The binder covered a largely helical surface of a y4mF family transcriptional regulator from Bacillaceae, where charged side chains lay beside exposed aromatic rings. All conclusions about structure and binding here came from computed predictions rather than measurements.

Target sequence: MNNDGRKHELVNQAIEDFGGLLQDYRRKYFLTLEDMASLVGCSASYIHRIEHGKRNPEIDFRIKVLTMGMNWSTERVYLFLEEVIYREQKRKAE

Starting antibody Fv: VH: EVHLVESGGALVKPGGSLKLSCAASGFISERDPRSWVRQTPDKRLEWVATINLVNSRGYYPDSVKGQFTISRDNAKNTLYLQMSSLKSEDTAMYYCSILDTDGDVYWGQGTSVTVSS VL: DVLMTQTPLSLPVSLGDQASISCKSSQSLVDSSGSNFLEWYLQKPGQSPKLLVYKASKLASGVPDRFSGSGSGTDFTLKISRVEAEDLGTYYCFQGLEGQPAFGGGTKLEIK

The two are predicted to dock like this:
């Protein structure tokens, strides 16, 4: 059960530092910018901009990257969406 | 659970060739990278090859580039390391490993290669 | 190539002691997002290595919280707050930059 809490670290990074998460994955998994772009269906230049904070993609494109590019399971995507919704509700309540 | 079994290690003479195999079982993504890591007699660990299964490209350190070739049998879940022009410095326990989608690393038990006259 | 230097090479302890292991890299392991690409592995006798820590300070799944990683840039530390028998073995730091993975020389944690 405590290990489930640590699975949220990647989800939090996907919200707070998507570019860093993407670059970490690509480097760790031996993927070039062109490899990732091919998996996601976009340009290598766009991947580069996301990784360096020059582009902040919308949630729907983040899901495409997480699933098609980073091979996230449906369960992890659900946790990501749940956290996004939770944070938006907290912000509105403030 | 992922289970990895290396085989093909042997005693070979300097200049010889050897092909190592790694059979994998359990749930493994087709895209997860596969690697070979060796442990020399002094217990140092050395990465020697990775294959990126998205483009089937092999990656190597300079110390073994041109000497080692990593490959995979697409029909079987088997990883290979072809070694040529072997030297005494290549004596080691050779492990295969897989990096899964969650970032966990699985290692086999290793296969022993000894290069000696 | 990135050189990884671990100290000490051998660390004799009594059970319950605190242990501290150092790793220095020849190049900064911080990327443009501020992440440290530094991992720690434990190889218990007769076993293959297992991941303990990733991104310098984050514990792998199932790793007890008596382990902690710290440091940034070129200087990193792994600490064990209270050594247990299951913690004995050889510890390796590791960095996985694109195409150039490298391990430290290892630190053997053993009973006095």
């Amino acid at each position: 059960m405590n290990n489930d809490g640590r699975k949220h670290e990647l989800v939090n990074q996907a919200i707070e530092d998507f570019g860093g998460l993407l670059q970490d994955y690509r480097r760790k998994y031996f993927l070039t910018l062109e490899d990732m772009a091919s998996l996601v269906g976009c340009s290598a230049s766009y991947i580069h901009r996301i990784e360096h904070g020059k582009r902040n993609p919308e949630i729907d494109f983040r899901i495409k990257v997480l699933t098609m590019g980073m091979n996230w399971s449906t369960e992890r995507v659900y946790l990501f969406l749940e956290e996004v919704i939770y944070r938006e509700q907290k912000r509105k309540a403030e | 659970e992922v289970h990895l079994v290396e085989s093909g290690g042997a005693l070979v003479k300097p200049g010889g060739s050897l092909k190592l195999s790694c059979a994998a079982s359990g749930f493994i993504s087709e895209r997860d990278p596969r690697s070979w890591v060796r442990q020399t007699p002094d217990k140092r660990l050395e990465w020697v090859a990775t294959i990126n299964l998205v483009n089937s490209r092999g990656y190597y350190p300079d110390s073994v580039k041109g000497q080692f070739t990593i490959s995979r049998d697409n029909a079987k879940n088997t990883l290979y390391l072809q070694m040529s022009s072997l030297k005494s410095e290549d004596t080691a326990m050779y492990y295969c490993s897989i990096l899964d989608t969650d970032g966990d690393v699985y290692w086999g038990q290793g296969t022993s290669v000894t290069v000696s006259s | 190539d990135v050189l990884m230097t671990q100290t000490p090479l051998s660390l004799p302890v009594s059970l319950g002691d605190q242990a501290s292991i150092s790793c220095k890299s020849s190049q900064s392991l911080v990327d443009s997002s501020g992440s440290n690409f530094l991992e720690w592995y434990l190889q218990k006798p007769g076993q293959s290595p297992k991941l303990l820590v990733y991104k310098a300070s984050k514990l792998a799944s199932g790793v007890p919280d008596r382990f902690s990683g710290s440091g940034s840039g070129t200087d990193f530390t792994l600490k064990i707050s209270r050594v247990e028998a299951e913690d004995l073995g050889t510890y390796y730091c590791f960095q996985g930059l694109e195409g150039q993975p490298a391990f430290g020389g290892g630190t053997k944690l053993e009973i006095k």

Heavy- and light-chain residues carry the prefixes H: and L:, and target residues have none. Numbering is sequential along each chain. Each round was compared with the baseline, the best design up to that point.

## Round 1

Introducing T to M at position H:50 and L to Y at L:59 was predicted to lower binding. H:M50 lay against F30, as threonine had, but neighbouring H:N52 lost its packing on that ring, possibly through crowding. Neither residue at L:59 made a lasting contact. The baseline was unchanged.

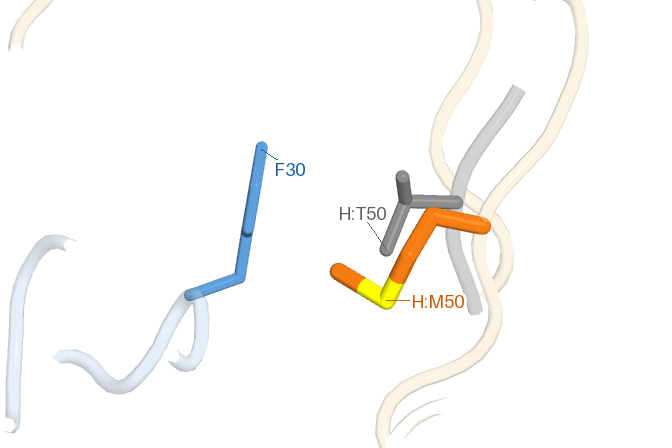
T to M at H:50 beside F30; close-ups show old side chains in gray, new ones in orange and target residues in blue. Here and below, any dashes link polar atoms that lie close in one sampled model; the text follows the consensus of the predictions, so the two can differ.

## Round 2

The predicted binding verdict for Y to R at H:59 and L to I at L:97 was steady. Arginine preserved the packing on F30, while isoleucine kept R27, added a backbone hydrogen bond to it and reached D24. The added contacts brought no clear benefit, and neither substitution was kept.

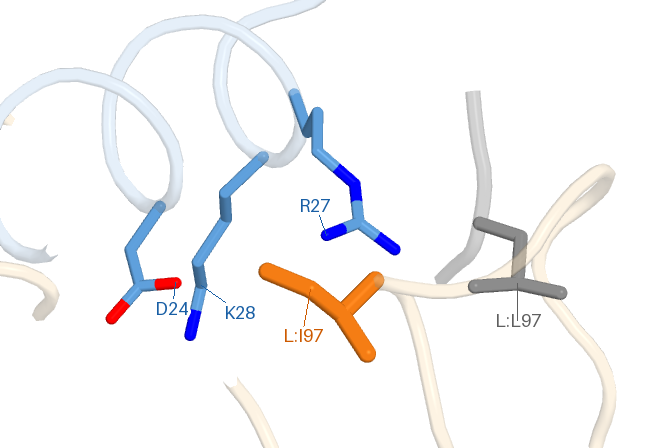
L to I at L:97, with D24, R27 and K28.

## Round 3

With L to F at H:99 and G to W at L:96, the modelled binder bound the target less readily. Leucine had rested on K28 and Y29, whereas phenylalanine only grazed them. Tryptophan reached F30, but H:G103 lost its backbone hydrogen bond to Y29. The rigid rings may have fitted poorly, and both were discarded.

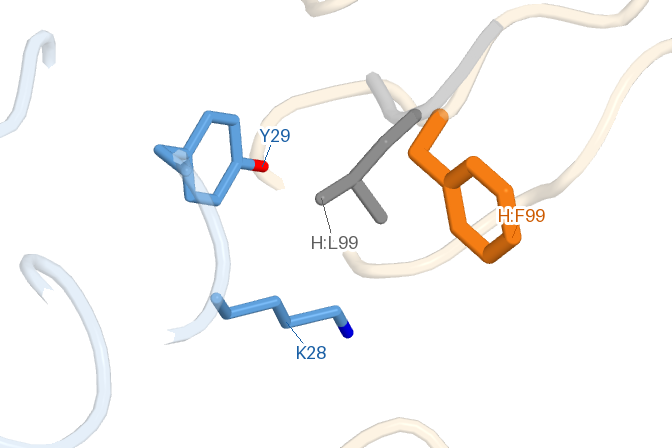
L to F at H:99, with K28 and Y29.

## Round 4

Introducing D to N at L:31 and L to S at L:97 was predicted to raise binding. L:D31 had placed a negative charge near D24, and the neutral amide hydrogen-bonded to it instead. Serine gave up most of leucine's contact with R27. Relief of repulsion was the likelier explanation, though it was not isolated. Both substitutions entered the baseline.

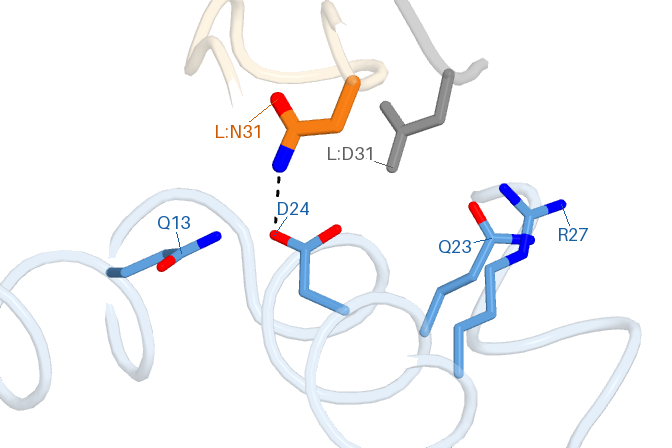
D to N at L:31, with Q13, Q23, D24 and R27.

## Round 5

For T to I at H:101 and G to N at L:99, computed binding improved. Threonine had touched N71, whereas isoleucine packed on Y25 and W72 and hydrogen-bonded to Y29 through its backbone. H:D32 also gained a bond to Y29. L:99 stayed clear of the target, suggesting that hydrophobic packing on the aromatic rings contributed. Both were carried forward.

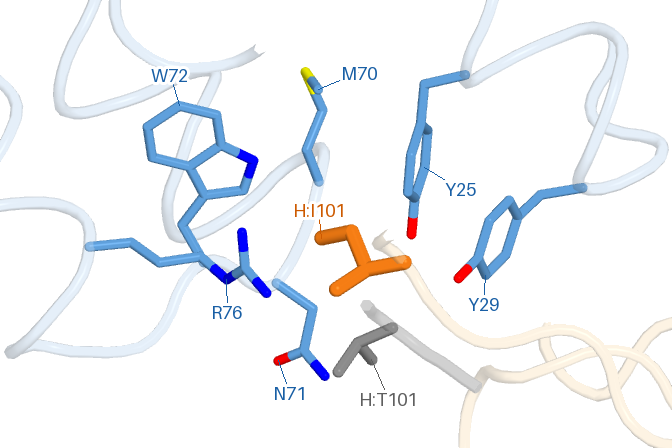
T to I at H:101, with Y25, Y29, N71 and W72 among its neighbours.

## Round 6

Carrying P to I at H:33 and E to T at L:98, the binder was expected to bind less readily. Isoleucine extended proline's Y29 contact to F30. However, the short, neutral threonine lost glutamate's salt bridge to R26 and its contacts with R27 and F30, which probably outweighed that gain. The baseline stood.

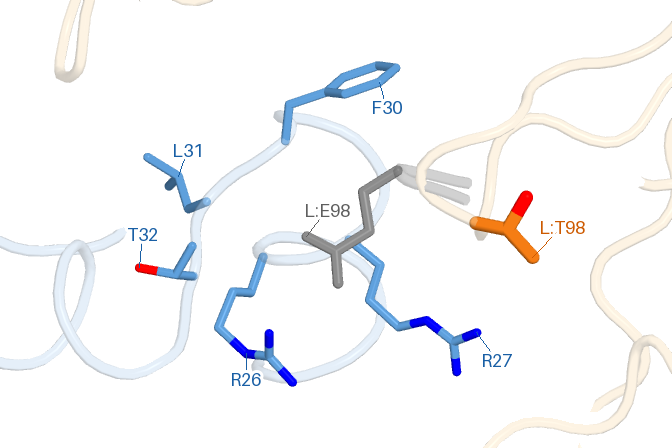
E to T at L:98, with R26, R27, F30, L31 and T32.

## Round 7

Introducing S to N at H:29, R to E at H:31 and S to D at L:33 lowered predicted binding. H:29 lost its hydrogen bond to N71. Glutamate bonded to N71 but could not replace arginine as a donor to the M68 and G69 backbone. L:33 exchanged a hydrogen bond to D17 for like charge near D17 and D24. Any of these could have contributed, and none was kept.

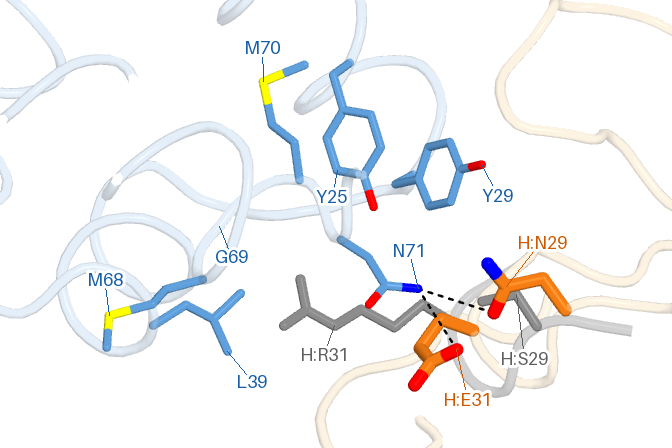
R to E at H:31 and S to N at H:29, near M68, G69 and N71.

## Round 8

The predicted verdict on D to E at H:32, S to R at L:33 and F to L at L:37 was worse binding. Arginine replaced serine's hydrogen bond to D17 with a salt bridge, but L:S32 lost its bond to E51. The longer acid at H:32 left Y29, and L:37 shifted from K28 to D24. The set was dropped despite the new charge pair.

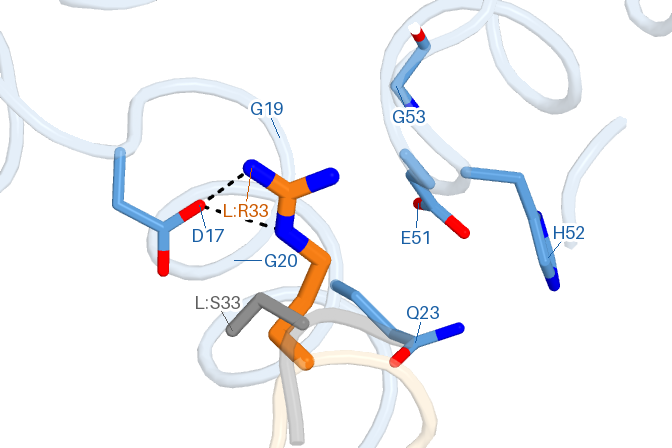
S to R at L:33, near D17, G19, G20 and E51.

## Round 9

With S to G at H:29 and P to G at H:33, the binder was predicted to engage the target less readily. The hydrogen bond to N71 and most of proline's packing on Y29 disappeared. The glycines may also have loosened the first heavy-chain binding loop, where H:R31 and H:D32 each lost a bond. Neither was retained.

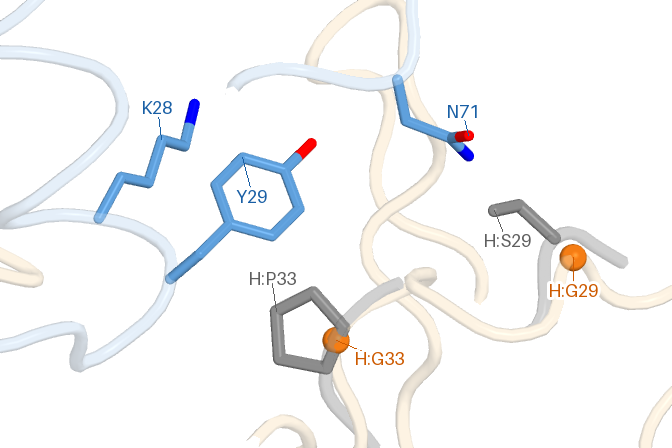
P to G at H:33 and S to G at H:29, with K28, Y29 and N71.

## Round 10

Introducing S to R at L:32 and F to Y at L:37 was expected to weaken binding. Arginine gained a salt bridge to D17 but lost serine's hydrogen bonds to Q23. L:37 traded packing on K28 for a hydrogen bond to D24, while L:K55 lost its salt bridge there. The new polar contacts apparently came at the expense of useful ones, and the baseline remained.

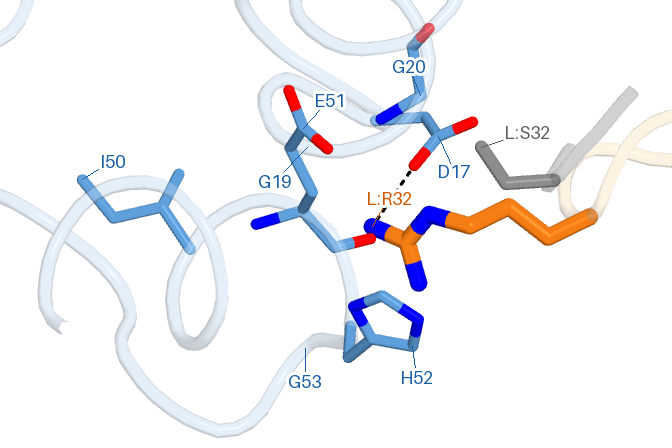
S to R at L:32, near D17, G19, E51 and H52, with the old binder laid onto the new pose.

## Round 11

For R to K at H:31 and D to E at H:32, modelled binding worsened. Lysine still touched N71 but lacked arginine's bonds to the M68 and G69 backbone. Glutamate lay against Y29 without aspartate's hydrogen bond. Both charges were conserved, so side-chain geometry appeared to matter. The pair was discarded.

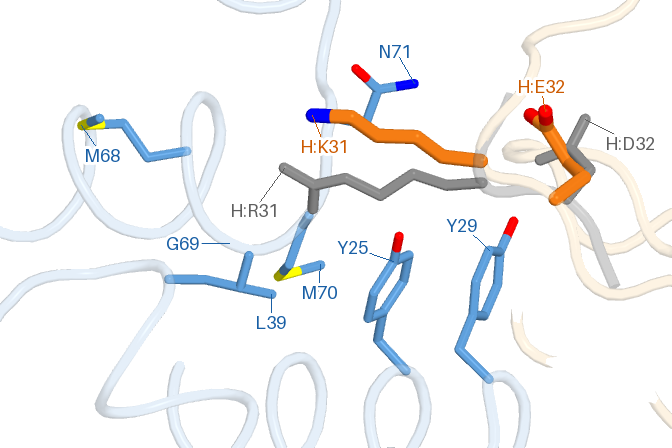
R to K at H:31 and D to E at H:32, near Y29, M68, G69 and N71.

## Round 12

Given L to M at H:99, S to K at L:32 and K to D at L:55, the binder was predicted to bind far less readily. Methionine kept K28 and added Y29, but L:32 again lost its hydrogen bonds to Q23. Charge reversal at L:55 removed the D24 salt bridge and the Q13 hydrogen bond, plausibly a major cost on this acidic patch. None was adopted.

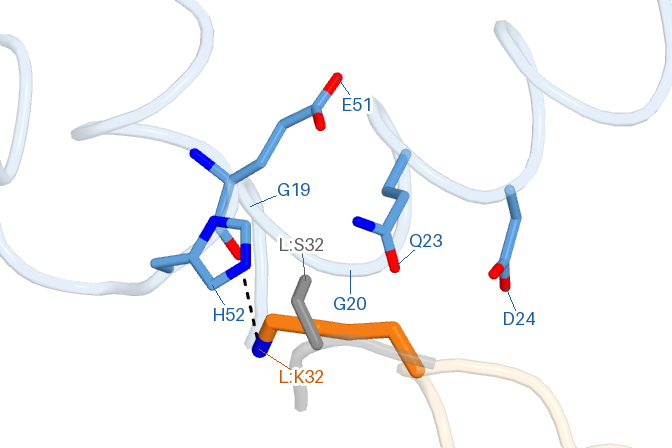
S to K at L:32, near Q23, D24, E51 and H52.

## Round 13

Introducing I to S at H:101, E to T at L:98 and P to G at L:101 reduced computed binding. Serine lost the packing on Y25 and W72, threonine again lost the R26 salt bridge, and glycine gave up proline's contact with F30. The smaller side chains probably left too much surface uncovered, and the baseline was retained.

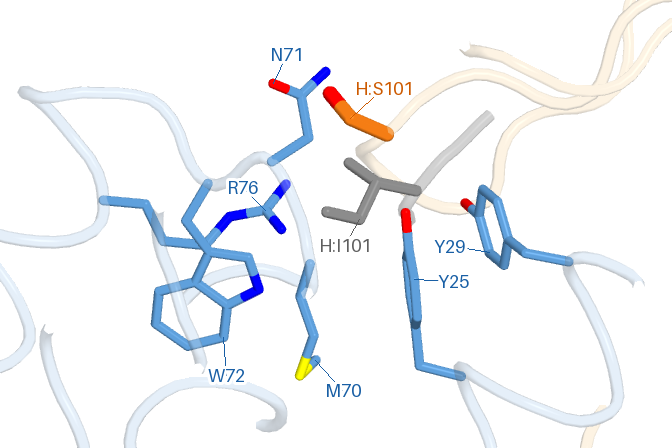
I to S at H:101, near Y25, Y29, W72 and R76.

## Round 14

The predicted verdict on G to Y at H:103, G to Q at L:96 and P to A at L:101 was improved binding. Both glycines had only brushed the target. Tyrosine packed on R6, Y25, K28 and Y29, while glutamine hydrogen-bonded to K28 and the R27 backbone. Together these gains apparently outweighed alanine's reduced contact with F30. All three joined the baseline.

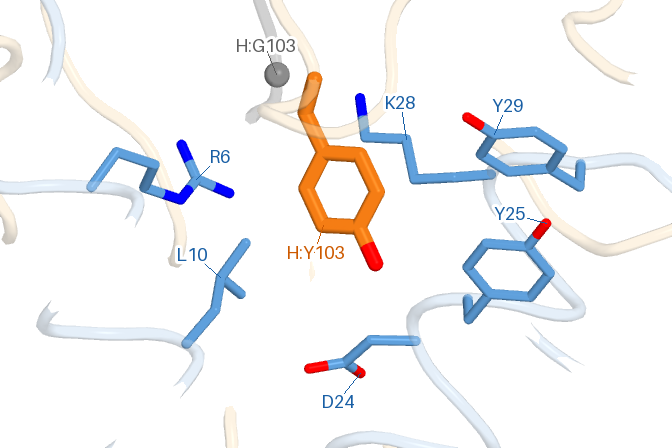
G to Y at H:103, near R6, Y25, K28 and Y29.

## Round 15

With N to R at L:31 and E to T at L:39, the modelled binder bound far less readily. Arginine lost the hydrogen bond to D24 and placed its positive charge beside R27. Threonine removed the salt bridge to K28. Both changes probably spoiled the electrostatic match, and neither was kept.

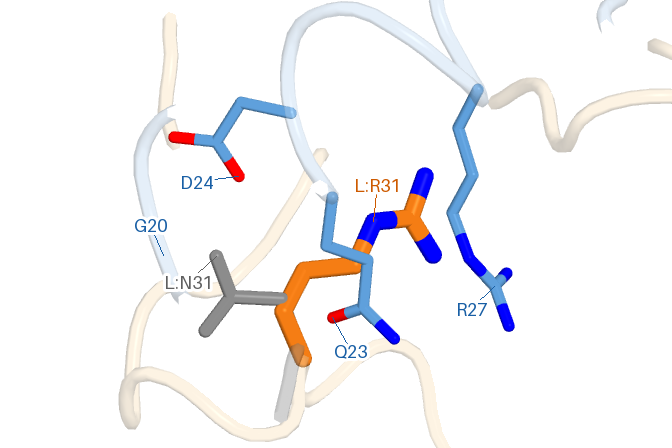
N to R at L:31, with G20, Q23, D24 and R27.

## Design and target preferences

The best design came from round 14 and included the substitutions from rounds 4 and 5. It was predicted to bind far better than the starting antibody, with a confidently modelled interface.

Final sequence: VH: EVHLVESGGALVKPGGSLKLSCAASGFISERDPRSWVRQTPDKRLEWVATINLVNSRGYYPDSVKGQFTISRDNAKNTLYLQMSSLKSEDTAMYYCSILDIDYDVYWGQGTSVTVSS VL: DVLMTQTPLSLPVSLGDQASISCKSSQSLVNSSGSNFLEWYLQKPGQSPKLLVYKASKLASGVPDRFSGSGSGTDFTLKISRVEAEDLGTYYCFQQSENQAAFGGGTKLEIK

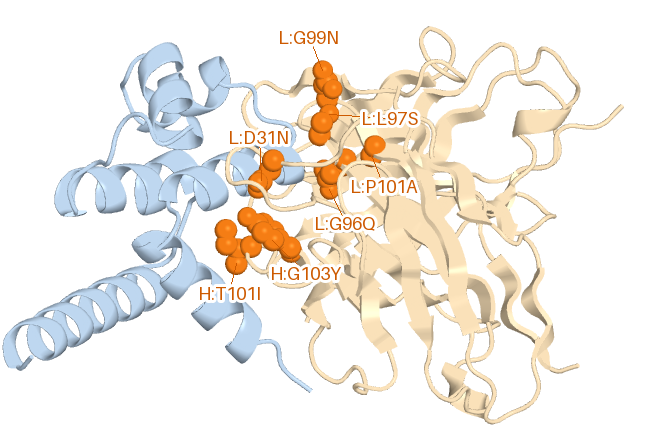
The final complex, with the target in pale blue, the binder in pale orange and side chains differing from the start as orange spheres.

Because substitutions were made in groups, individual preferences remained inferences. The predictions favored hydrophobic or aromatic coverage of the target's rings, with H:I101 against W72, H:Y103 against Y25 and Y29, and H:P33 against Y29. H:W47, H:T50 and H:Y59 covered F30.

At the charged stretch, they favored a neutral amide at L:31 between D24 and R27, glutamine at L:96, lysine at L:55 facing D24, and glutamates at L:39 and L:98 facing K28 and R26. Hydrogen bonding appeared best served by arginine at H:31, aspartate at H:32 and small serines at H:29, L:32 and L:33.

The predictions argued against either charge at L:31, long basic side chains at L:32 or L:33, the combination of bulky rings at H:99 and L:96, and removal of the salt bridges to D24, R26 or K28.